# Substitutions in a minibinder against an HTH araC/xylS-type domain-containing protein

The target is an HTH araC/xylS-type domain-containing protein.

Target sequence: MSAFIQSILSEYSSIYANSSAVFVANGRAEPPGMAYRLPLPRLELTVKGVMTMLVPKGTDKIMRFEQPVGTITYIPANGWNLPDWSTPVISLSLVLSRQDIGFSMINWDGHQFKEVEKFALQHASVNIRDHILQLTEELAWSQDTTSETFSHLVLALANNIYDQLSQTTSNHINVSLIDDIKCYIDNNFDQSVSRDSVAAFFNISPSYLSRLFTRSSEVKFNEYLTQTRIAKSRLLLINTTLKIREISAKSGFIDNNYFCKVFKLINECTPMEYRKINRNHSLTNKS

Starting binder: MRPLTDLDRELTRAQADLVEETQRRGGPLVGVPRPLLERFLQAFARVVADQPEATDRMKASLATFALDHDVDPRELEAIEALADRYIEAVRRE

Structure prediction before any mutation:
């Protein structure tokens, strides 16, 4: 469901350069019976087929129009629309509240609803969307409409929703074996950690572990371990008065000369130079 | 496009009353007081009887409205059967 909705919104992000793709149900005419009316704004999208519907336009007009695939209708809060269900259609409706986005997908075959699916994205990041929505609501009711500005705001809403769905999906999918291994390394870097010991802890072969890093990460296992140790050493250089040799050992390096060489390769300065530069900056940023 | 009549206004009001009650209770459409649901379905039937050519489209709209208010498919069948009985009753008048 979520991946399918993302694919639909992604397609709309590719077509929204054209203001003729956005409609608005902004009239004041009273709704006919069975009209959809909610106290929250909505986006109506045609996924397949053509949605024929009534919408209010102007002071007292009710217009019948056909909404093809690739178009969006914005329905302001307390606005209405009425699909006539005359032809088969798959539609996606988005209900926009401050913190939640409700998704409803309907598959009409001409005789009955085959699929009716609902999904809610809760805890959506809200500040930018809320501002865009307030502006979109204002323009939707304006007599002096600038169709380009209104259209771009509606498309920005759709794009923002797509981005939030992508973030949510990414967060759910990124819990994987490679992430668990990286977390283990991050918590144990200062000890005798090796490919073999990590593989044993996770009950996998060392060669499988190496392939997992090659497929799922930009770096090899040893490179990740070294980068983690160097990153932690930078914190010790800034936050303590430990000698360079002590920091090397606390960062998990056996050989201090190797530590200094790798530190310089990665940071383009020596550990002592790094300490001098960044402690001075830290002292000046105390306020 | 057909001008709106007093039957349409009755249906719109009855529908709005259902929506307000579902929002107040926080539950599905079928959880509202039965007289409220029956008033709505009777108003629906009168509009359908007044527009026989729109019967199928009106019934599709009824189904969508119910599903949007958390009615499951078996409950939808019961609502549709009740609506059909009211339509038949209105047409016999």
């Amino acid at each position: 469901m979520s991946a399918f909705i993302q694919s639909i919104l992604s397609e709309y992000s590719s077509i929204y350069a054209n203001s003729s793709a956005v409609f608005v149900a902004n009239g004041r005419a009273e709704p006919p019976g069975m009209a959809y009316r909610l106290p929250l704004p909505r986006l109506e999208l045609t996924v397949k087929g053509v949605m024929t519907m009534l919408v209010p336009k102007g002071t007292d007009k009710i217009m019948r129009f056909e909404q093809p695939v690739g178009t969006i209708t914005y329905i302001p809060a307390n606005g209405w629309n009425l699909p006539d269900w005359s032809t088969p259609v798959i539609s996606l409706s988005l209900v926009l509240s401050r913190q939640d986005i409700g998704f409803s997908m309907i598959n009409w075959d001409g005789h009955q609803f085959k699929e009716v699916e609902k999904f809610a994205l809760q805890h959506a990041s809200v500040n930018i969307r809320d501002h865009i929505l307030q502006l979109t609501e204002e323009l939707a009711w304006s007599q002096d409409t600038t169709s380009e500005t209104f259209s771009h705001l509606v498309l920005a809403l759709a794009n923002n929703i797509y981005d939030q769905l992508s973030q949510t999906t990414s967060n759910h999918i990124n819990v994987s074996l490679i992430d668990d291994i990286k977390c283990y390394i991050d918590n144990n870097f200062d000890q005798s950690v090796s490919r073999d010991s990590v593989a044993a802890f996770f009950n996998i072969s060392p060669s499988y572990l190496s392939r997992l890093f090659t497929r799922s990460s930009e770096v090899k296992f040893n490179e990740y371990l070294t980068q983690t140790r160097i990153a932690k050493s930078r914190l010790l250089l800034i936050n303590t008065t430990l000698k360079i040799r002590e920091i090397s050992a606390k960062s998990g390096f056996i050989d201090n000369n190797y530590f200094c060489k790798v530190f310089k390769l990665i940071n383009e300065c020596t550990p002592m130079e790094y300490r001098k530069i960044n402690r001075n900056h830290s002292l000046t940023n105390k306020s | 496009m057909r001008p709106l009549t007093d039957l349409d206004r009755e249906l719109t009001r009855a529908q709005a009353d259902l929506v307000e009650e579902t929002q107040r209770r926080g539950g599905p459409l079928v959880g509202v007081p039965r007289p409220l649901l029956e008033r709505f379905l009777q108003a629906f039937a009168r509009v359908v009887a007044d527009q026989p050519e729109a019967t199928d489209r009106m019934k599709a709209s009824l189904a969508t409205f119910a599903l949007d208010h958390d009615v499951d498919p078996r409950e939808l069948e019961a609502i549709e059967a009740l609506a059909d009985r009211y339509i038949e009753a209105v047409r016999r008048e």

Every structure and outcome here is a model's prediction, and none is a laboratory measurement.

## The target's Pro32 to Met34 loop

Round 1: What does F44V+S61W do to the starting design, our first lead? Binder Phe44 in helix 2 and Ser61 in helix 3 both rest against the target's Met34.

Result: The variant is predicted to bind more weakly, and the model cannot place it with confidence. Valine may leave a gap beside the methionine, or tryptophan may crowd it. The two effects cannot be separated here.

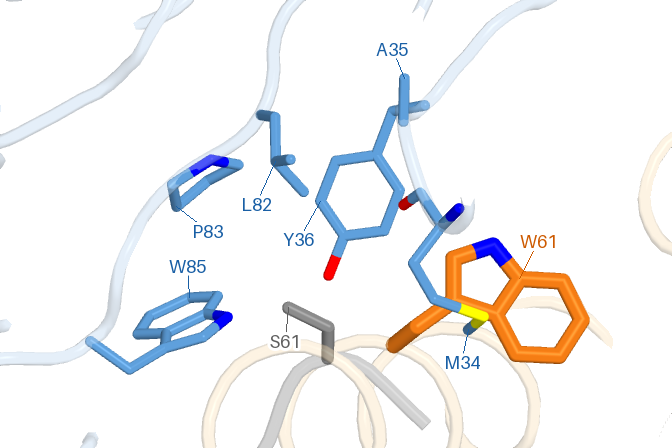
S61W, overlaid on the earlier pose near target Met34, Tyr36 and Trp85, with the old side chain gray, the new one orange and target residues blue. Each close-up shows one of several predicted models, with close polar atoms joined by dashes; a bond that most other predictions lack is treated as absent in the text.

Round 2: How does L4Y fare? Binder Leu4, at the start of helix 1, lies against the target's Pro32.

Result: It scores below the current lead and has no reliable pose. Tyrosine can stack on proline, but its longer, stiffer side chain may not fit where leucine does.

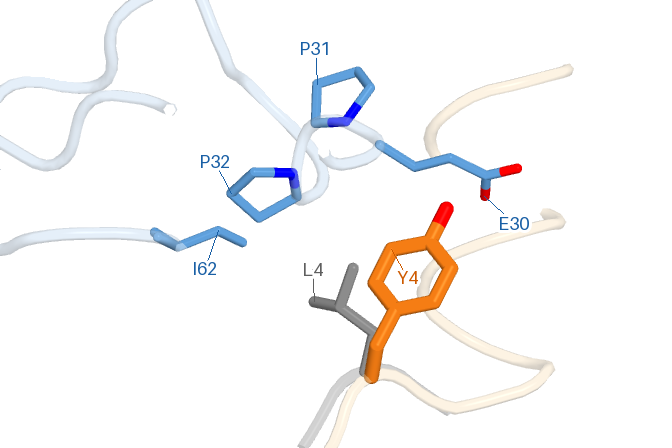
L4Y, overlaid on the earlier pose near target Glu30, Pro31 and Pro32.

## Acidic side chains along the interface

Round 3: What happens with D8E+D70H? Binder Asp8 in helix 1 only grazes the target's Gly33, while Asp70, in the loop after helix 3, forms a salt bridge with the target's Lys118.

Result: Predicted binding is weaker, and the binder's position becomes uncertain. Histidine lacks the negative charge that pairs with lysine, which is a plausible cost, although the longer side chain at position 8 could also contribute.

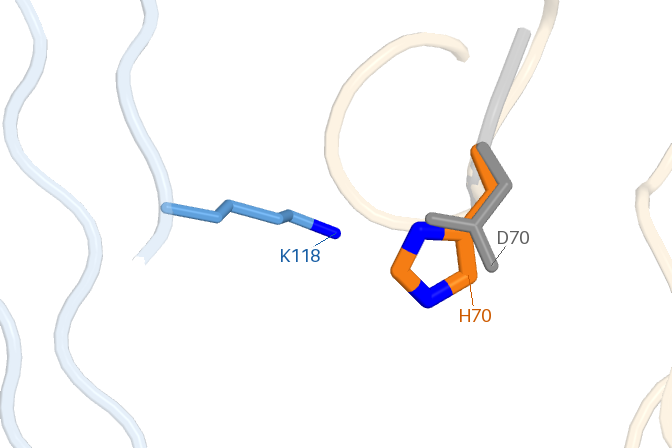
D70H, overlaid on the earlier pose beside target Lys118.

Round 4: What is the effect of D50A+D68E? Binder Asp50 in helix 2 has no lasting contact with the target. Asp68 in helix 3 has a backbone hydrogen bond to the target's Lys118.

Result: The predicted effect is positive, and this variant becomes the current lead. Glu68 keeps the backbone bond and adds a salt bridge to Lys118 and a hydrogen bond to the target's Ser104. Ala50 stays out of contact. Glutamate's extra carbon probably brings the charge within reach of these partners, but neither substitution is tested alone.

The pose also shifts. Binder Asp8 now touches the target's Pro32 and hydrogen-bonds to the Gly33 backbone, and binder Ala60 meets the target's Phe113. Binder Met1 leaves the target's Leu54 and Ile62, and binder Leu4 leaves Pro32.

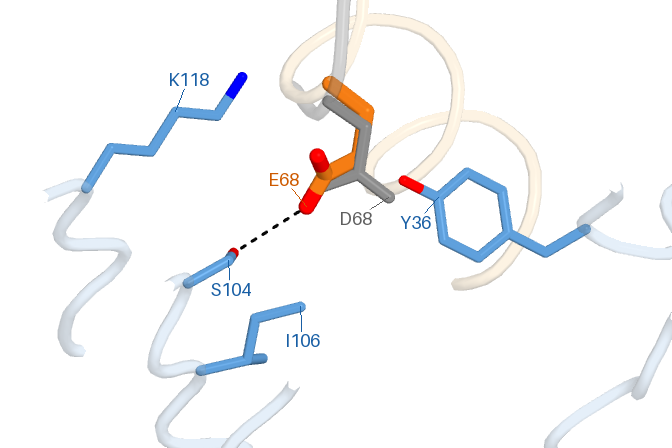
D68E among target Tyr36, Ser104, Ile106 and Lys118.

## Around the target's Met34 and Asp84

Round 5: How does S61L compare with the current lead? Binder Ser61 is a small polar residue next to the target's Met34.

Result: Predicted binding is essentially unchanged, so the substitution is not kept. Leu61 still touches Met34 and also reaches the target's Leu82 and Trp85. There is evidently room for a medium-sized hydrophobic side chain, but the added contact brings no clear benefit.

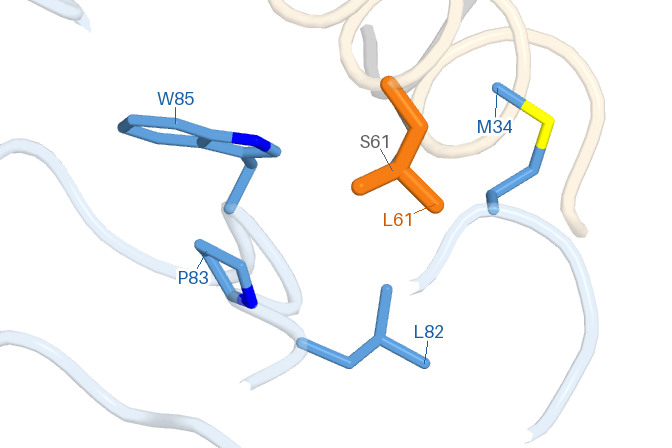
S61L beside target Met34, Leu82, Pro83 and Trp85.

Round 6: What does Q15Y do? Binder Gln15 in helix 1 lies against the target's Met34 and hydrogen-bonds to its backbone.

Result: The variant is much less likely to bind, by the model, which finds no dependable pose. Glutamine's amide can both donate and accept hydrogen bonds, which suits an exposed loop backbone. A bulky phenol ring probably cannot reproduce that geometry.

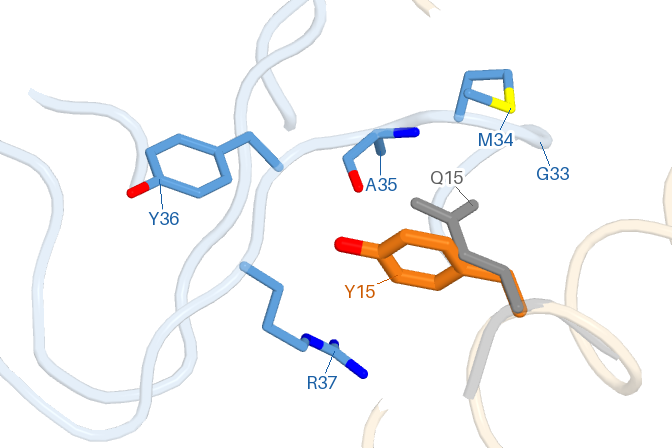
Q15Y, overlaid on the earlier pose along target Gly33 to Arg37.

Round 7: And R57Y? Binder Arg57 in helix 3 rests against the target's Asp84.

Result: It scores far below the current lead, with no settled placement. Although the original contact is not a salt bridge, a flexible, positively charged side chain probably suits this acidic neighbor better than a rigid, neutral ring.

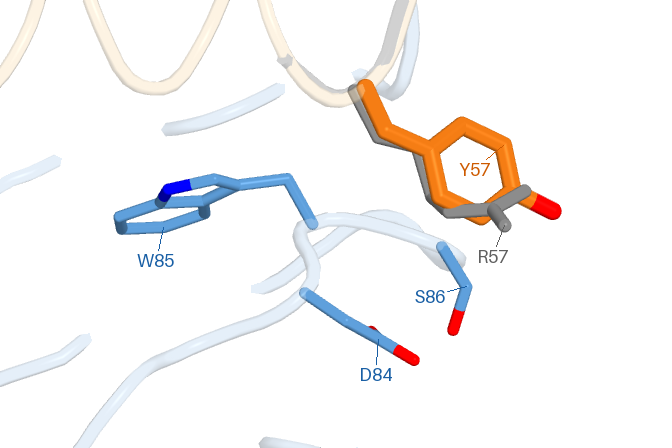
R57Y, overlaid on the earlier pose near target Asp84, Trp85 and Ser86.

Round 8: What follows from F65W? Binder Phe65 in helix 3 is part of the hydrophobic group around the target's Met34.

Result: This variant is predicted to bind more weakly. Trp65 keeps the Met34 contact and also touches the target's Tyr36, but the pose moves. The larger ring may gain its new neighbor by nudging the binder out of a better overall fit.

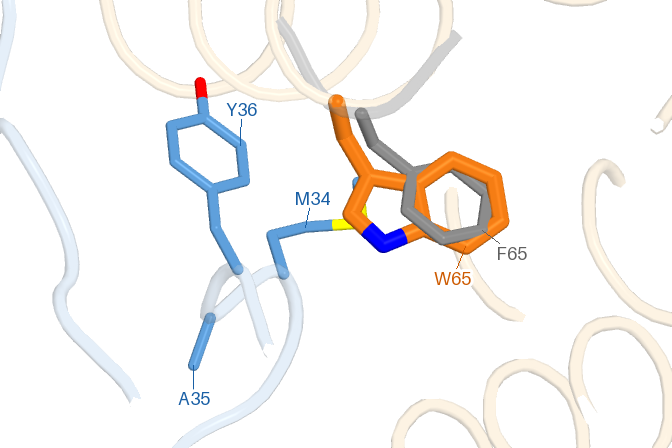
F65W near target Met34, Ala35 and Tyr36, with the old binder overlaid on the new pose.

Round 9: How does T12E fare? In the current lead, binder Thr12 in helix 1 hydrogen-bonds to the backbone of the target's Gly33.

Result: The predicted effect is strongly negative, and no trustworthy pose emerges. Threonine offers a short hydroxyl that can donate a hydrogen bond to a backbone carbonyl. Charged glutamate cannot donate one, and it may also be too long for this close approach.

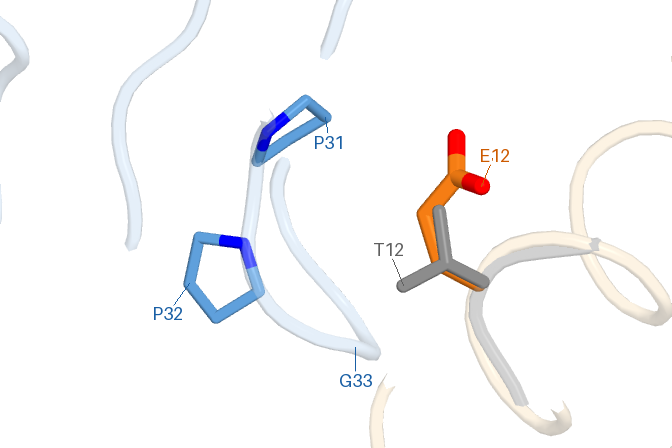
T12E, overlaid on the earlier pose beside target Pro31, Pro32 and Gly33.

## The target's strands and Phe113

Round 10: What happens with A63G+L67A? In helix 3, binder Ala63 touches the target's Phe113, and Leu67 touches the target's Val116.

Result: Predicted binding is much weaker, and the model no longer docks the binder confidently. Both substitutions remove nonpolar surface from a hydrophobic patch, and glycine may also loosen the helix. Either or both could be responsible.

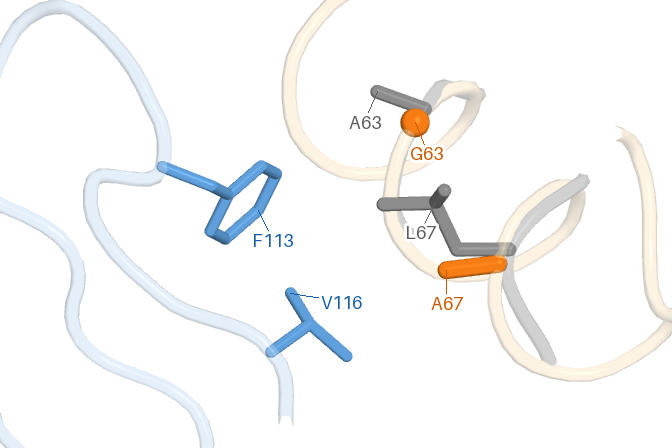
A63G+L67A, overlaid on the earlier pose near target Phe113 and Val116.

Round 11: What about L67E alone? It places a charge where binder Leu67 meets the target's Val116.

Result: The variant scores far below the current lead and lacks a reliable pose. A carboxylate is a poor partner for valine and is costly to shield from water. Together with the previous round, this suggests that position 67 needs a sizeable nonpolar side chain.

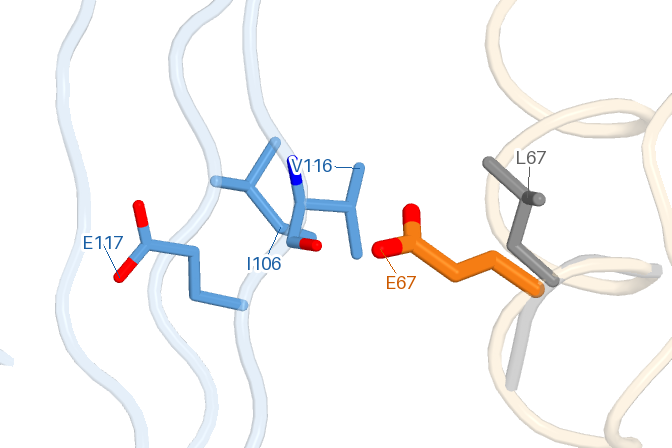
L67E, overlaid on the earlier pose near target Ile106, Val116 and Glu117.

Round 12: What does Q15E+E68P do? Binder Gln15 touches the target's Met34 and bonds to its backbone. Binder Glu68 hydrogen-bonds to the target's Ser104 and holds Lys118 through both a backbone bond and a salt bridge.

Result: By the model, the variant is far less likely to bind, and its placement is unresolved. Glu15 keeps glutamine's shape but loses the side-chain hydrogen-bond donor, which tyrosine probably could not position properly either. Pro68 removes the carboxylate and may distort the end of helix 3. The loss cannot be assigned to just one of them.

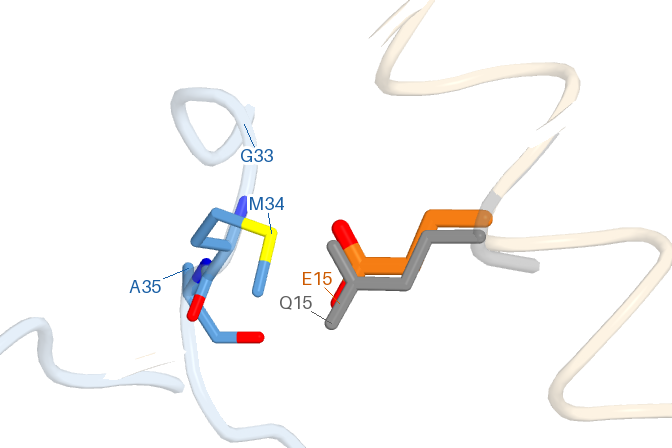
Q15E, overlaid on the earlier pose beside target Gly33, Met34 and Ala35.

## Either side of the target's Met34 loop

Round 13: How does D8H compare? In the current lead, binder Asp8 touches the target's Pro32 and hydrogen-bonds to the Gly33 backbone.

Result: The variant is predicted to bind more tightly and becomes the current lead. His8 keeps both interactions, and binder Met58 now meets the target's Met34. The contacts at position 8 do not explain the gain. Removing a negative charge near the loop's carbonyls may help, which would be consistent with the lower score of the variant carrying Glu8.

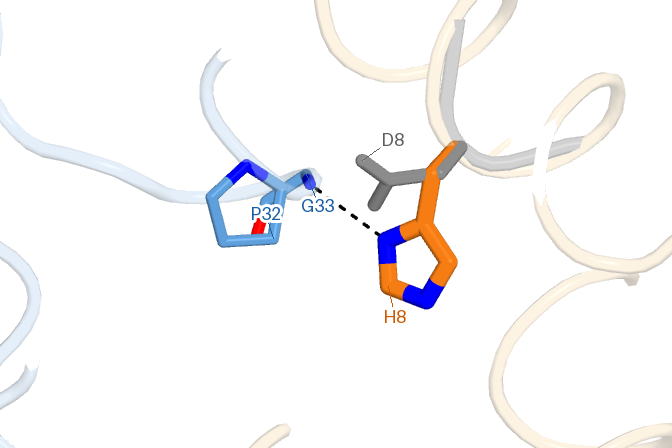
D8H beside target Pro32 and Gly33, with the old binder overlaid on the new pose.

Round 14: What is the effect of T64Y? Binder Thr64 in helix 3 sits against the target's Trp85 and Phe113.

Result: Predicted binding is much stronger, and this variant takes over as the current lead. Tyr64 retains both neighbors and also reaches the target's Tyr36 and Ile106. Its ring probably fills a largely aromatic hollow that threonine only partly occupies.

Elsewhere, binder Gln23 meets the target's Pro39, binder Phe65 meets Tyr36, and binder Leu67 gains a backbone hydrogen bond to Lys118. Binder His8 loses its contact with the target's Pro32, as does binder Ala60 with Phe113.

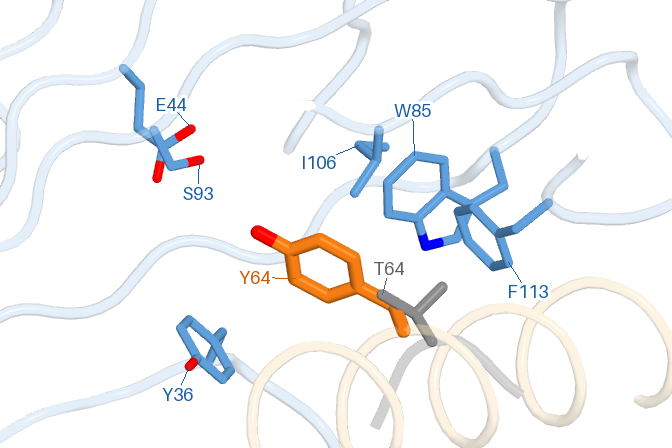
T64Y among target Tyr36, Glu44, Trp85, Ser93, Ile106 and Phe113.

Round 15: What does L11F do? Binder Leu11 in helix 1 lies against the target's Gly33 and Met34.

Result: It scores far below the current lead and is not kept. Phe11 touches the same residues, and binder His69 gains contact with the target's Tyr36. However, binder Thr12 loses its hydrogen bond, by now to the target's Pro31 backbone, and binder Met58 leaves Met34. The larger ring probably disturbs the close fit around this loop.

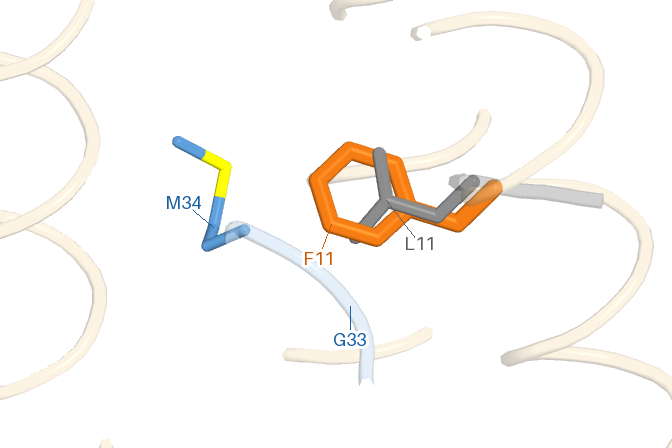
L11F beside target Gly33 and Met34.

## What this target wants from a binder

The best design comes from round 14 and carries D8H+D50A+T64Y+D68E. It scores far above the starting design, and the model is confident in its interface.

Final binder: MRPLTDLHRELTRAQADLVEETQRRGGPLVGVPRPLLERFLQAFARVVAAQPEATDRMKASLAYFALEHDVDPRELEAIEALADRYIEAVRRE

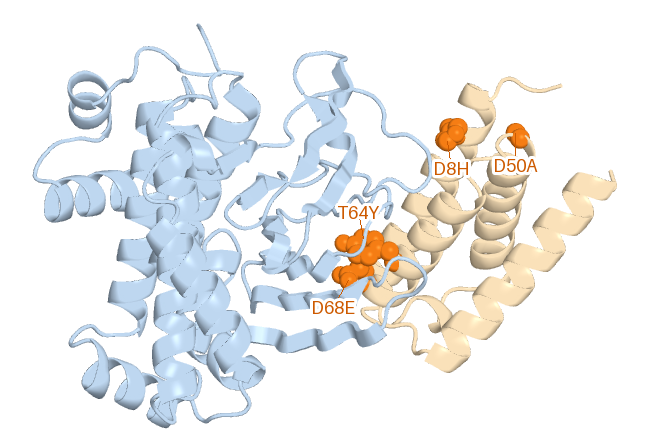
The whole final complex, with the target pale blue, the binder pale orange and the side chains that differ from the start shown as orange spheres.

The predictions favor a snug, mostly hydrophobic pocket for the target's Met34, lined by binder Leu11, Phe40, Phe44, Met58, Ser61 and Phe65. Larger rings at positions 11 and 65 are disfavored, while position 61 accepts serine or leucine. Along the backbone of the same target loop, the model prefers neutral hydrogen-bond donors: binder His8, Thr12 and Gln15.

On helix 3, the predictions favor a large aromatic residue at position 64, where tyrosine meets the target's Tyr36, Trp85, Ile106 and Phe113 and gives the largest predicted gain. Binder Ala63 and Leu67 provide nonpolar cover for the target's Phe113 and Val116. Around the edges, the best design has binder Arg57 by the target's Asp84, binder Glu68 reaching Ser104 and binder Asp70 paired with Lys118, though the evidence for those acids comes only from paired substitutions.

The predictions argue against putting an acid at position 12 or 67, replacing Gln15 or Arg57 with tyrosine, or trimming positions 63 and 67 together. Added bulk appears to help where there is a hollow to fill, and extra contacts alone do not ensure stronger predicted binding.